# Reading a binder's interface with the cupin protein WbuC

A phenylalanine sits on one strand of our target, beside a helix lined with polar and charged side chains. The target is a WbuC-family cupin fold metalloprotein from Gammaproteobacteria, and our binder is a 65-residue minibinder. Every structure and outcome here is a model's prediction, and none has been tested experimentally.

Here is the target: MERYRTFGQNDWQTLQERAEASNRKRAHFNLHTSFDESIQKTLICLLYGTYIPPHYHRHKYQKELFVVLKGRVKVLFFDHVAKVTEVLYLGGEGQSCMVEISHNSIHTVVCLSELAHVMEIKEGPFLKDDCKEFLQWTISEQDQRAGDYVRWLEIASENQVYG

And here is the starting binder: MSELEKLAIRAENTKDKKEMRSLLKQLKKIQKEMAAEDDGDDDGDNEDADMAFLAIRVLRRKLAQ

Folding the sequences together gives this model.
Amino acid sequence: MERYRTFGQNDWQTLQERAEASNRKRAHFNLHTSFDESIQKTLICLLYGTYIPPHYHRHKYQKELFVVLKGRVKVLFFDHVAKVTEVLYLGGEGQSCMVEISHNSIHTVVCLSELAHVMEIKEGPFLKDDCKEFLQWTISEQDQRAGDYVRWLEIASENQVYG
Amino acid sequence: MSELEKLAIRAENTKDKKEMRSLLKQLKKIQKEMAAEDDGDDDGDNEDADMAFLAIRVLRRKLAQ
Repeated sequence: MERYRTFGQNDWQTLQERAEASNRKRAHFNLHTSFDESIQKTLICLLYGTYIPPHYHRHKYQKELFVVLKGRVKVLFFDHVAKVTEVLYLGGEGQSCMVEISHNSIHTVVCLSELAHVMEIKEGPFLKDDCKEFLQWTISEQDQRAGDYVRWLEIASENQVYG
Repeated sequence: MSELEKLAIRAENTKDKKEMRSLLKQLKKIQKEMAAEDDGDDDGDNEDADMAFLAIRVLRRKLAQ
């Protein structure tokens, strides 16, 4: 067993190569070694154009800390009828580098730079039945409209609705 | 034992830089193939993807020395 682990540029390059090969234009690696760990930590490489459908987490313990290590991202929040209620910009000069998102907060993340390196920290355990929840209005990742929707999310402002 | 498992074991044990480069090339190809087939698995429970990532990491660190 190692006394410590470091993750650096080579590891991010490996993750970026996975993201570039993926139709989803993103990839992740879990730093935690068991879904039972009390602190779940995930490295995520996002490429420009990736579409993460708006979602929320229903249980009170499911808050998450979202940290931008490189690049720029936009976080959008929604009400239950698909209206953008708030937008945040993270990772740029003079901008915040992290956000903590509570349970029941409908949100998504849009990559604004060519790529972004992000870490997500959550309270464990990870339970498949309790991961992401989607809304009836959510455009699925496989939908032909996904590309147009994420381009809209990039420019969307508070109080706007797609369509 | 899968081909990926065999390659990962060799990655851990090899001390030959020529073999390291060959293994890295093979593992990167496997990683690309797996990533291209992925179409909606956000849950982070892909053991093969994790195995490939860790094996590539081992080889890149060995080659950087």

That phenylalanine is the target's Phe29, and the binder's third helix lies against it. The binder's second helix runs past the target's Arg18, while an acidic loop between the two helices reaches the target's Arg24, Arg26 and Lys132. We compare each mutant with the best design so far, and carry its mutations forward only if it takes that place.

## The acidic loop and its flanking helices

The Asp38Leu + Ala49Ile variant of the binder is predicted to keep about the same affinity. Leucine gives up the aspartate's salt bridge to the target's Arg24, while isoleucine packs against the target's Arg18, which alanine only grazed. The loss and the gain may cancel, and we stay with the starting design.

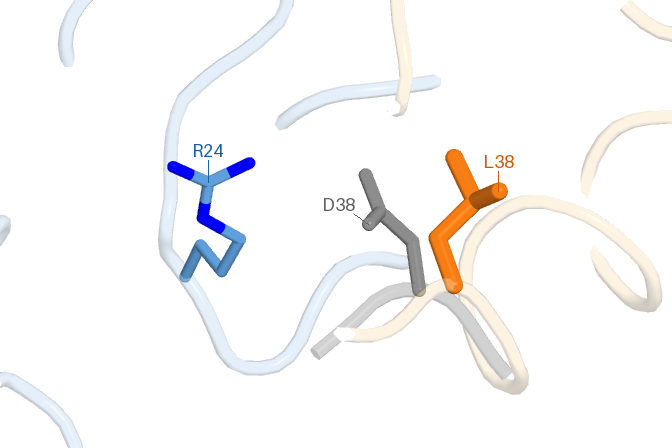
Asp38Leu beside the target's Arg24, with the old side chain gray, the new one orange and target residues blue. These views use one predicted model apiece and draw its polar contacts as dashes; the text follows the consensus of the predictions, so the two can differ.

Asp50Phe + Phe53Ile, when placed in the starting design, shifts predicted binding very unfavorably. The binder's Asp50 rested on the target's Phe29, and its Phe53 lay among the target's Asp11, Thr14, Leu15 and Phe29. The mutant cannot be placed reliably, so we have no new contacts to read. Perhaps branched isoleucine cannot replace a broad, flat ring.

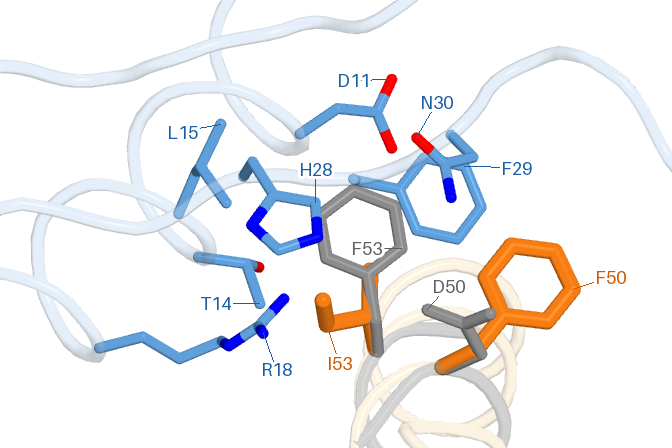
Asp50Phe + Phe53Ile laid onto the earlier pose, near the target's Asp11, Thr14, Leu15 and Phe29.

Applied to the starting design, Ala35Gly is computed to disfavor binding. The alanine packed against the target's Arg18, Ala21 and Ser22, whereas glycine makes a backbone hydrogen bond to the target's Asn23. In this setting, that seems poor compensation for the missing methyl group.

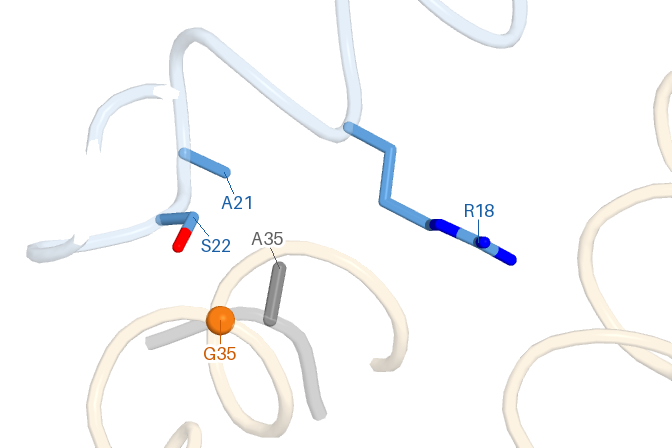
Ala35Gly beside the target's Arg18, Ala21 and Ser22.

The Asp50Thr + Phe53Ala variant is predicted to leave this binder far less able to bind. Again, no trustworthy placement emerges. Alanine removes the ring that spanned the target's Leu15 and Phe29, probably leaving a hollow, though threonine may share the blame.

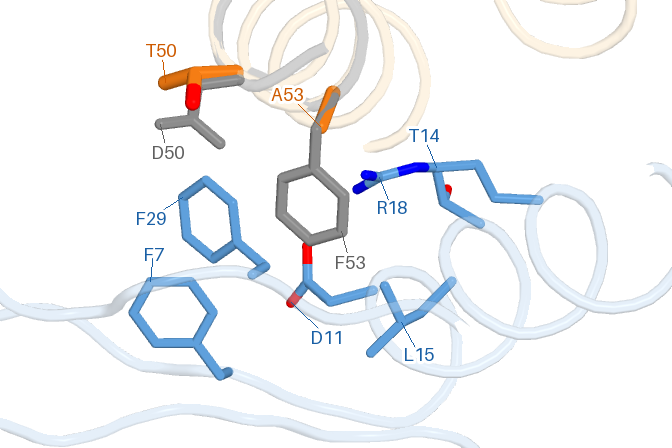
Asp50Thr + Phe53Ala laid onto the earlier pose, near the target's Phe7, Leu15 and Phe29.

If Gln31Asn + Ala35Gly is applied to the binder, predicted binding goes up. Asparagine keeps glutamine's hydrogen bond to the backbone of the target's Thr14 and its packing on Arg18, and adds a hydrogen bond to that arginine. Gly35 now bonds through its backbone to the target's Ser22, and the binder's Ala49 does likewise to Arg18.

Because Ala35Gly alone fared worse, the asparagine makes the difference here, perhaps because a shorter amide suits a closer approach. This becomes the best design so far.

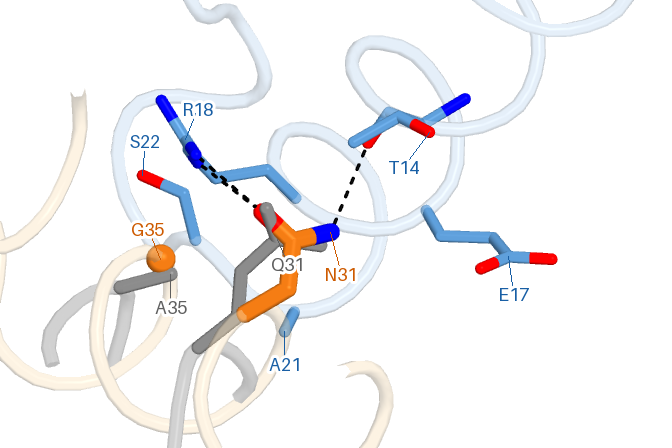
Gln31Asn + Ala35Gly near the target's Thr14, Arg18 and Ser22.

The Lys28Asp + Ala49Glu variant loses a great deal of predicted affinity. Lysine only brushed the target's Glu17, and aspartate makes no lasting contact, possibly because like charges repel. Glutamate packs on the target's Arg18 but lacks alanine's backbone hydrogen bond, and the binder's Asn31 lets go of the target's Thr14. An acid beside an arginine does not guarantee a salt bridge.

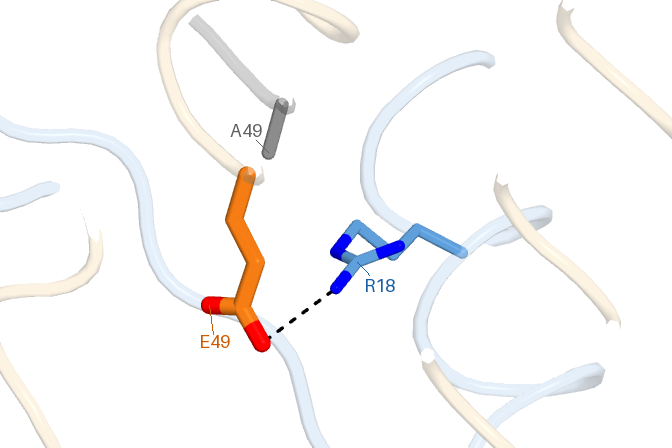
Ala49Glu beside the target's Arg18.

Gly40Asp + Gly44Ala, when placed in the best design so far, shifts modelled binding unfavorably. The glycines made backbone hydrogen bonds to the target's Arg24 and His28, respectively, and neither replacement holds a contact. Glycine allows backbone angles that other residues resist, and this loop may need that freedom.

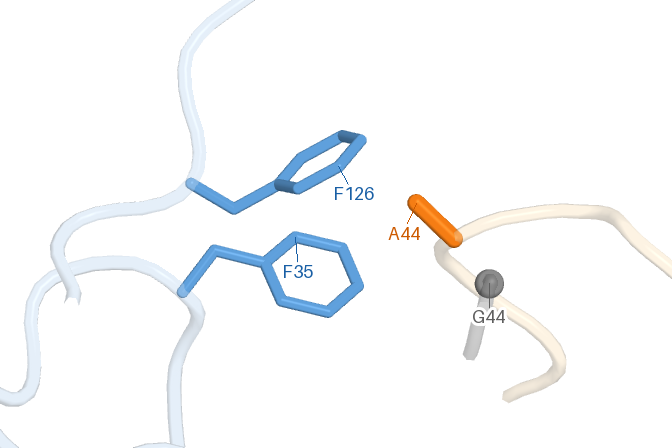
Gly44Ala with the target's Phe35 and Phe126.

## Along the target's helix

Applied to the best design so far, Arg60Asn is predicted to favor binding. Arginine hydrogen-bonded to the target's Thr14 and to the backbone of Asn10, while asparagine keeps only the packing on Asn10. Elsewhere, the binder's Lys32 settles against the target's Glu17, and its Asp42 loses salt bridges. These contacts do not readily explain the gain, but we carry Asn60 forward.

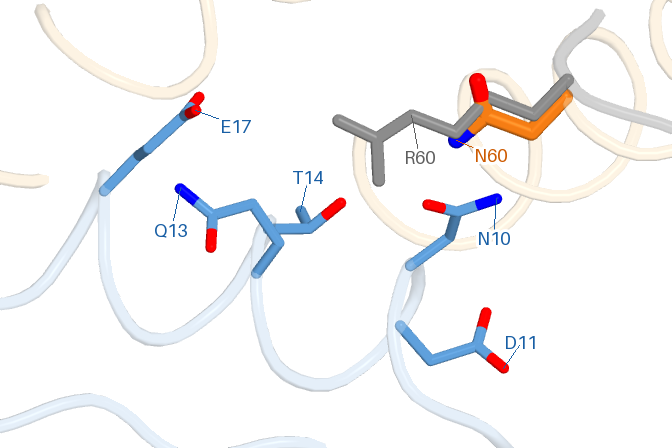
Arg60Asn near the target's Asn10, Thr14 and Glu17.

The Asn31Glu + Asp45Ile variant is expected to leave this binder much less able to bind. Glutamate forms a salt bridge with the target's Arg18 but abandons the Thr14 backbone, where it has no amide hydrogen to donate. Isoleucine keeps aspartate's packing on the target's Phe35 and extends it to Ser34. The lost hydrogen bond is a plausible cause, though we cannot separate the two mutations.

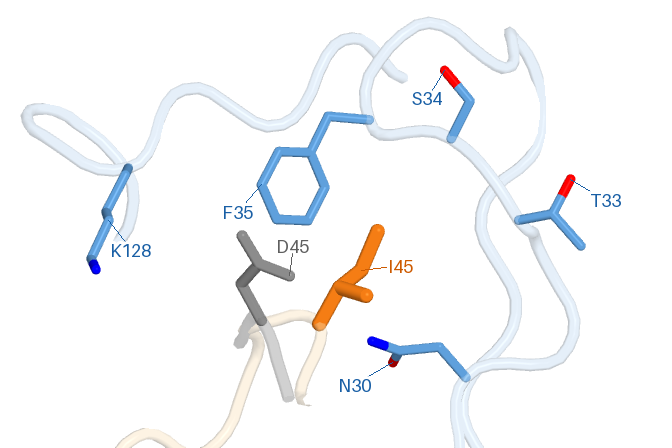
Asp45Ile near the target's Ser34 and Phe35.

If Gly35Ala + Ala49Gly is applied to the binder, computed binding goes down sharply. The restored alanine packs on the target's Arg18 and Ala21 in place of the backbone bond to Ser22. Gly49 loses the backbone bond to Arg18, and the binder's Asn31 again releases the target's Thr14. The methyl group that seemed useful beside Gln31 may be an obstacle beside Asn31, or glycine may loosen the third helix.

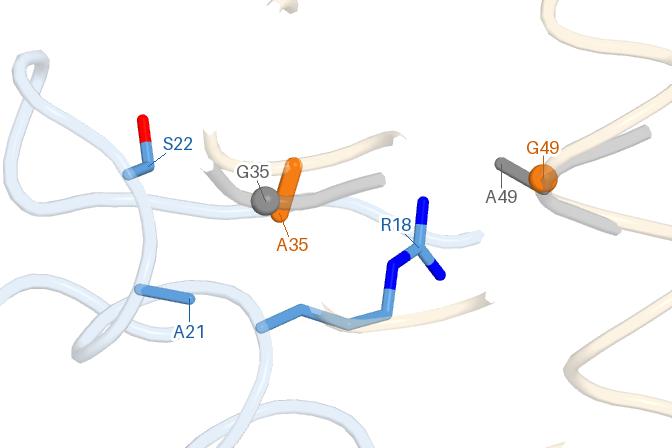
Gly35Ala + Ala49Gly around the target's Arg18, Ala21 and Ser22.

The Phe53Met + Ile56Val variant suffers a large loss of predicted affinity, and its position on the target becomes uncertain. The binder's Ile56 only skimmed the target's Thr14, whereas Phe53 reached from the target's Phe7 to Phe29. Suspicion therefore falls on methionine, which is hydrophobic but lacks a rigid aromatic face.

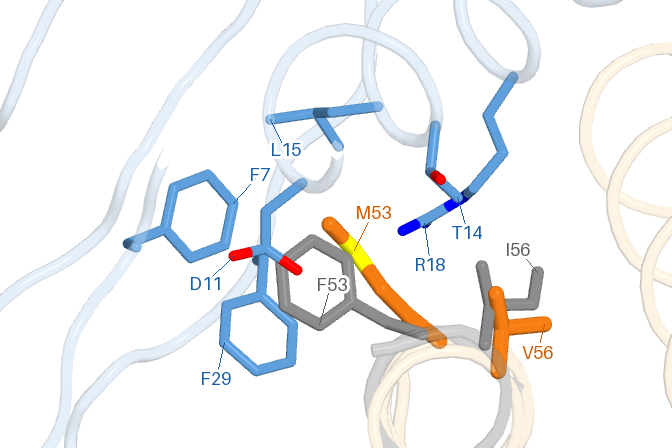
Phe53Met + Ile56Val near the target's Phe7, Thr14, Leu15 and Phe29.

## The middle of the loop and the start of the third helix

Asp43His + Ala49Asp, when placed in the best design so far, shifts predicted binding strongly for the worse. Asp43 had no stable partner, while histidine hydrogen-bonds to the target's Asn30, Glu120 and Lys122 and packs on Phe126. Asp49 keeps the backbone bond to the target's Arg18 and adds packing.

Those gains do not explain the result. The binder's Phe53 does lose touch with the target's Phe7, and this is the second mutant with an acid at binder position 49 to fare badly.

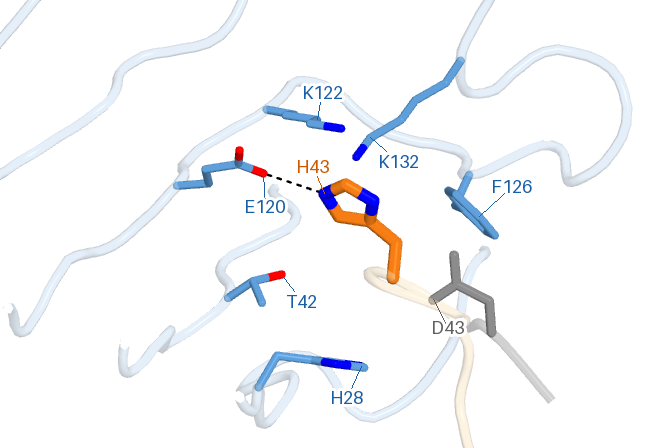
Asp43His near the target's Glu120, Lys122 and Phe126, with the old binder laid onto the new pose.

Applied to the best design so far, Asn46Ile disfavors binding in the model. Asparagine had no regular contact, and isoleucine packs on the target's Phe35. Meanwhile, the binder's Phe53 leaves the target's Phe7, and its Arg61 loses a hydrogen bond to the target's Thr6. A new contact in the loop may come at the expense of the third helix.

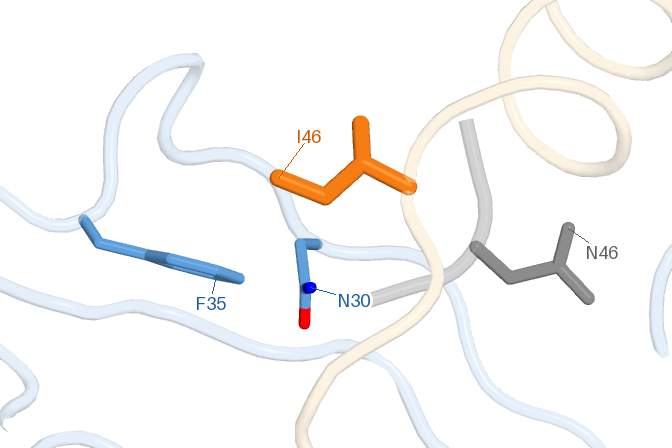
Asn46Ile near the target's Asn30 and Phe35.

## The edges of the helical face

The Met34Ile + Arg61Gln variant is predicted to leave this binder better able to bind. Isoleucine just reaches the target's Arg18, where methionine had no steady partner. Glutamine gives up arginine's hydrogen bonds to the target's Thr6 and only brushes it.

In the loop, the binder's Asp38 gains a hydrogen bond to the target's Ser22, and its Asp42 regains salt bridges to the target's Arg24 and Arg26. Those bridges also appear in poorer mutants, so the cause remains unclear. We carry both mutations forward.

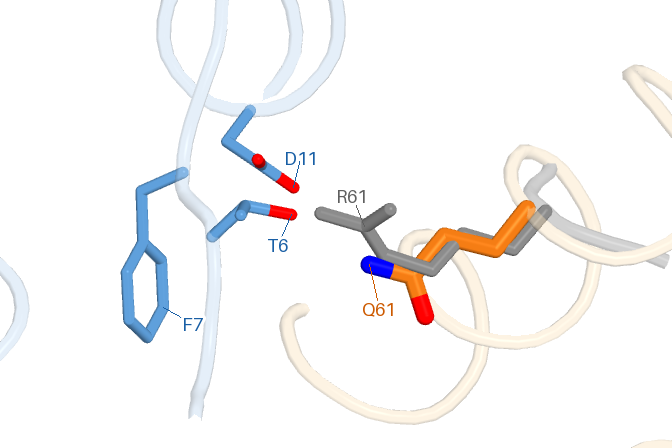
Arg61Gln near the target's Thr6, Phe7 and Asp11.

If Leu54Phe + Arg57Gly is applied to the binder, binding is expected to go down. Leucine packed on the target's Phe29, and the larger ring fails to keep that contact. Arginine bonded to the backbone of the target's Thr6 and lay along Phe7 and Asp11, while glycine hardly reaches Asp11. Either loss could weaken the packing around the binder's Phe53.

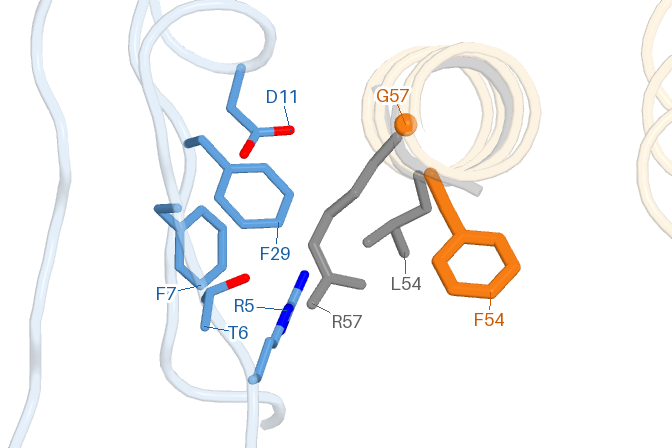
Leu54Phe + Arg57Gly near the target's Thr6, Phe7, Asp11 and Phe29.

The Asn31Gln + Asn60Arg variant, which restores two starting residues, loses much of its predicted affinity. Glutamine still packs on the target's Arg18 but lacks asparagine's hydrogen bonds. Arginine trades packing on the target's Asn10 for a hydrogen bond to Thr14 and a salt bridge to Glu17. The result agrees with the earlier preference for a shorter side chain at each position.

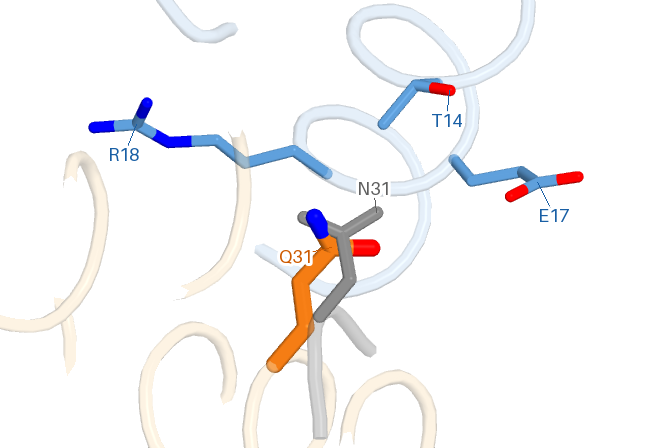
Asn31Gln beside the target's Thr14, Glu17 and Arg18.

## Around the target's lysines and arginines

Asp43Glu, when placed in the best design so far, leaves predicted binding about where it was. By now the binder's Asp43 bonds through its backbone to the target's Asn30, forms a salt bridge with Lys122 and packs on Phe126, despite the like charge of nearby Glu120. Glutamate keeps all of this and adds packing on the target's Lys132. Either acid seems to fit, and we retain aspartate.

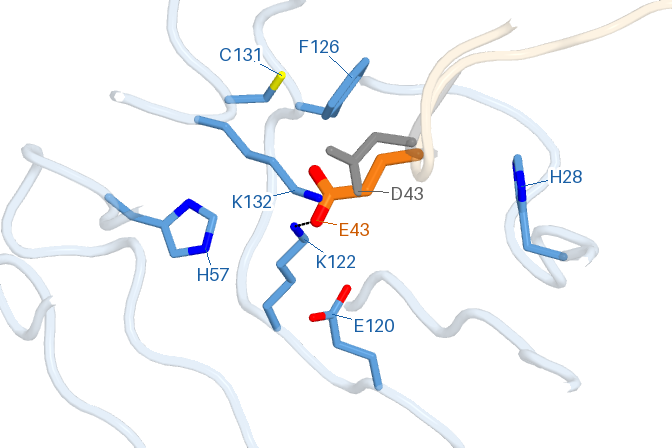
Asp43Glu among the target's Glu120, Lys122, Phe126 and Lys132.

Applied to the same design, Asp43Glu + Phe53Val is computed to disfavor binding. Glutamate keeps the bridge to the target's Lys122 but shifts toward Cys131 and Lys132. Valine touches only the target's Phe29, surrendering Phe7, Asp11, Thr14 and Leu15. Since Asp43Glu alone was neutral, the loss points to the missing ring.

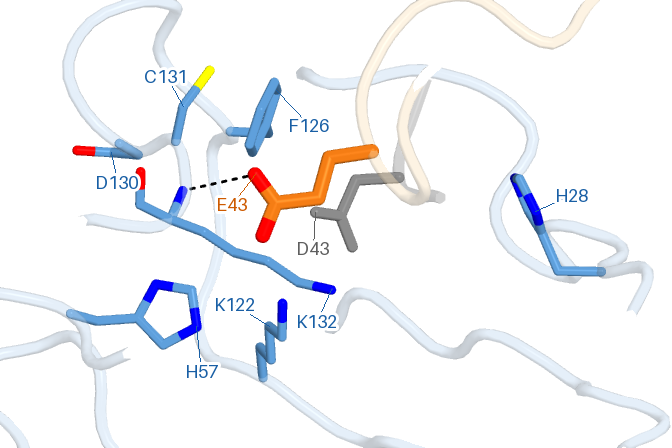
Asp43Glu near the target's Lys122, Cys131 and Lys132.

The Asn31Met + Gly40Asp variant is predicted to leave this binder far less able to bind. Methionine packs on the target's Thr14 and Arg18 but cannot reproduce the amide's hydrogen bonds. Aspartate, like glycine before it, only grazes the target's Arg24. The missing amide is the likelier cause, although Gly40Asp also appeared in an earlier unfavorable pair.

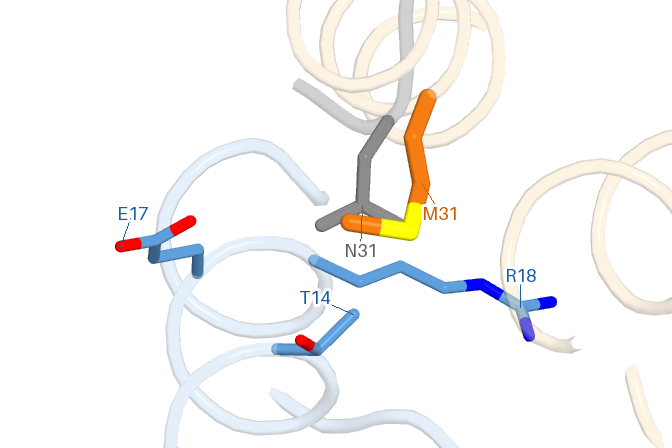
Asn31Met beside the target's Thr14, Glu17 and Arg18.

## What this target wants

The best design overall carries Gln31Asn + Met34Ile + Ala35Gly + Arg60Asn + Arg61Gln. It is predicted to bind far better than the starting design, and its interface is modelled with confidence.

Here is its sequence: MSELEKLAIRAENTKDKKEMRSLLKQLKKINKEIGAEDDGDDDGDNEDADMAFLAIRVLNQKLAQ

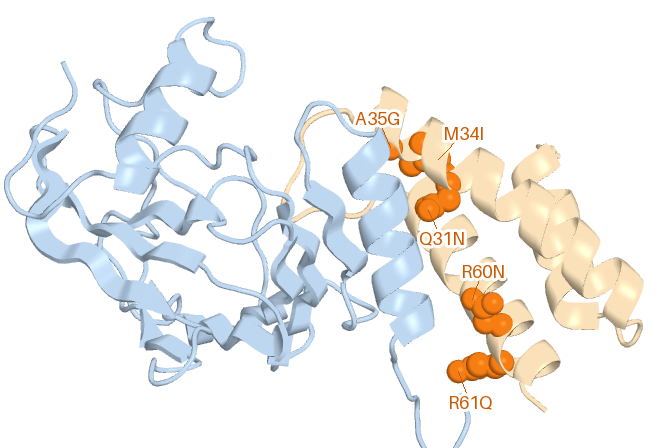
The final complex, with the target pale blue, the binder pale orange and side chains that differ from the start as orange spheres.

The predictions favor phenylalanine at binder position 53, covering the target's Phe7, Asp11, Thr14, Leu15 and Phe29, with Asp50, Leu54 and Arg57 retained around it. They also favor a short amide at binder position 31, bonding to the target's Thr14 backbone and Arg18, in the company of Gly35 and Ala49. At the edge, the binder's Asn60 is preferred to arginine, while Ile34 and Gln61 are supported only as a pair.

The favored loop keeps its glycines and presents acids to the target's Arg24, Arg26, Lys122 and Lys132, with either aspartate or glutamate at binder position 43.

The predictions argue against losing the ring at 53, lengthening the side chain at 31, putting an acid at 49 or isoleucine at 46, though most of that evidence comes from paired mutations. Above all, they caution against chasing an extra salt bridge or loop contact at the cost of disturbing the binder's Phe53 or Asn31.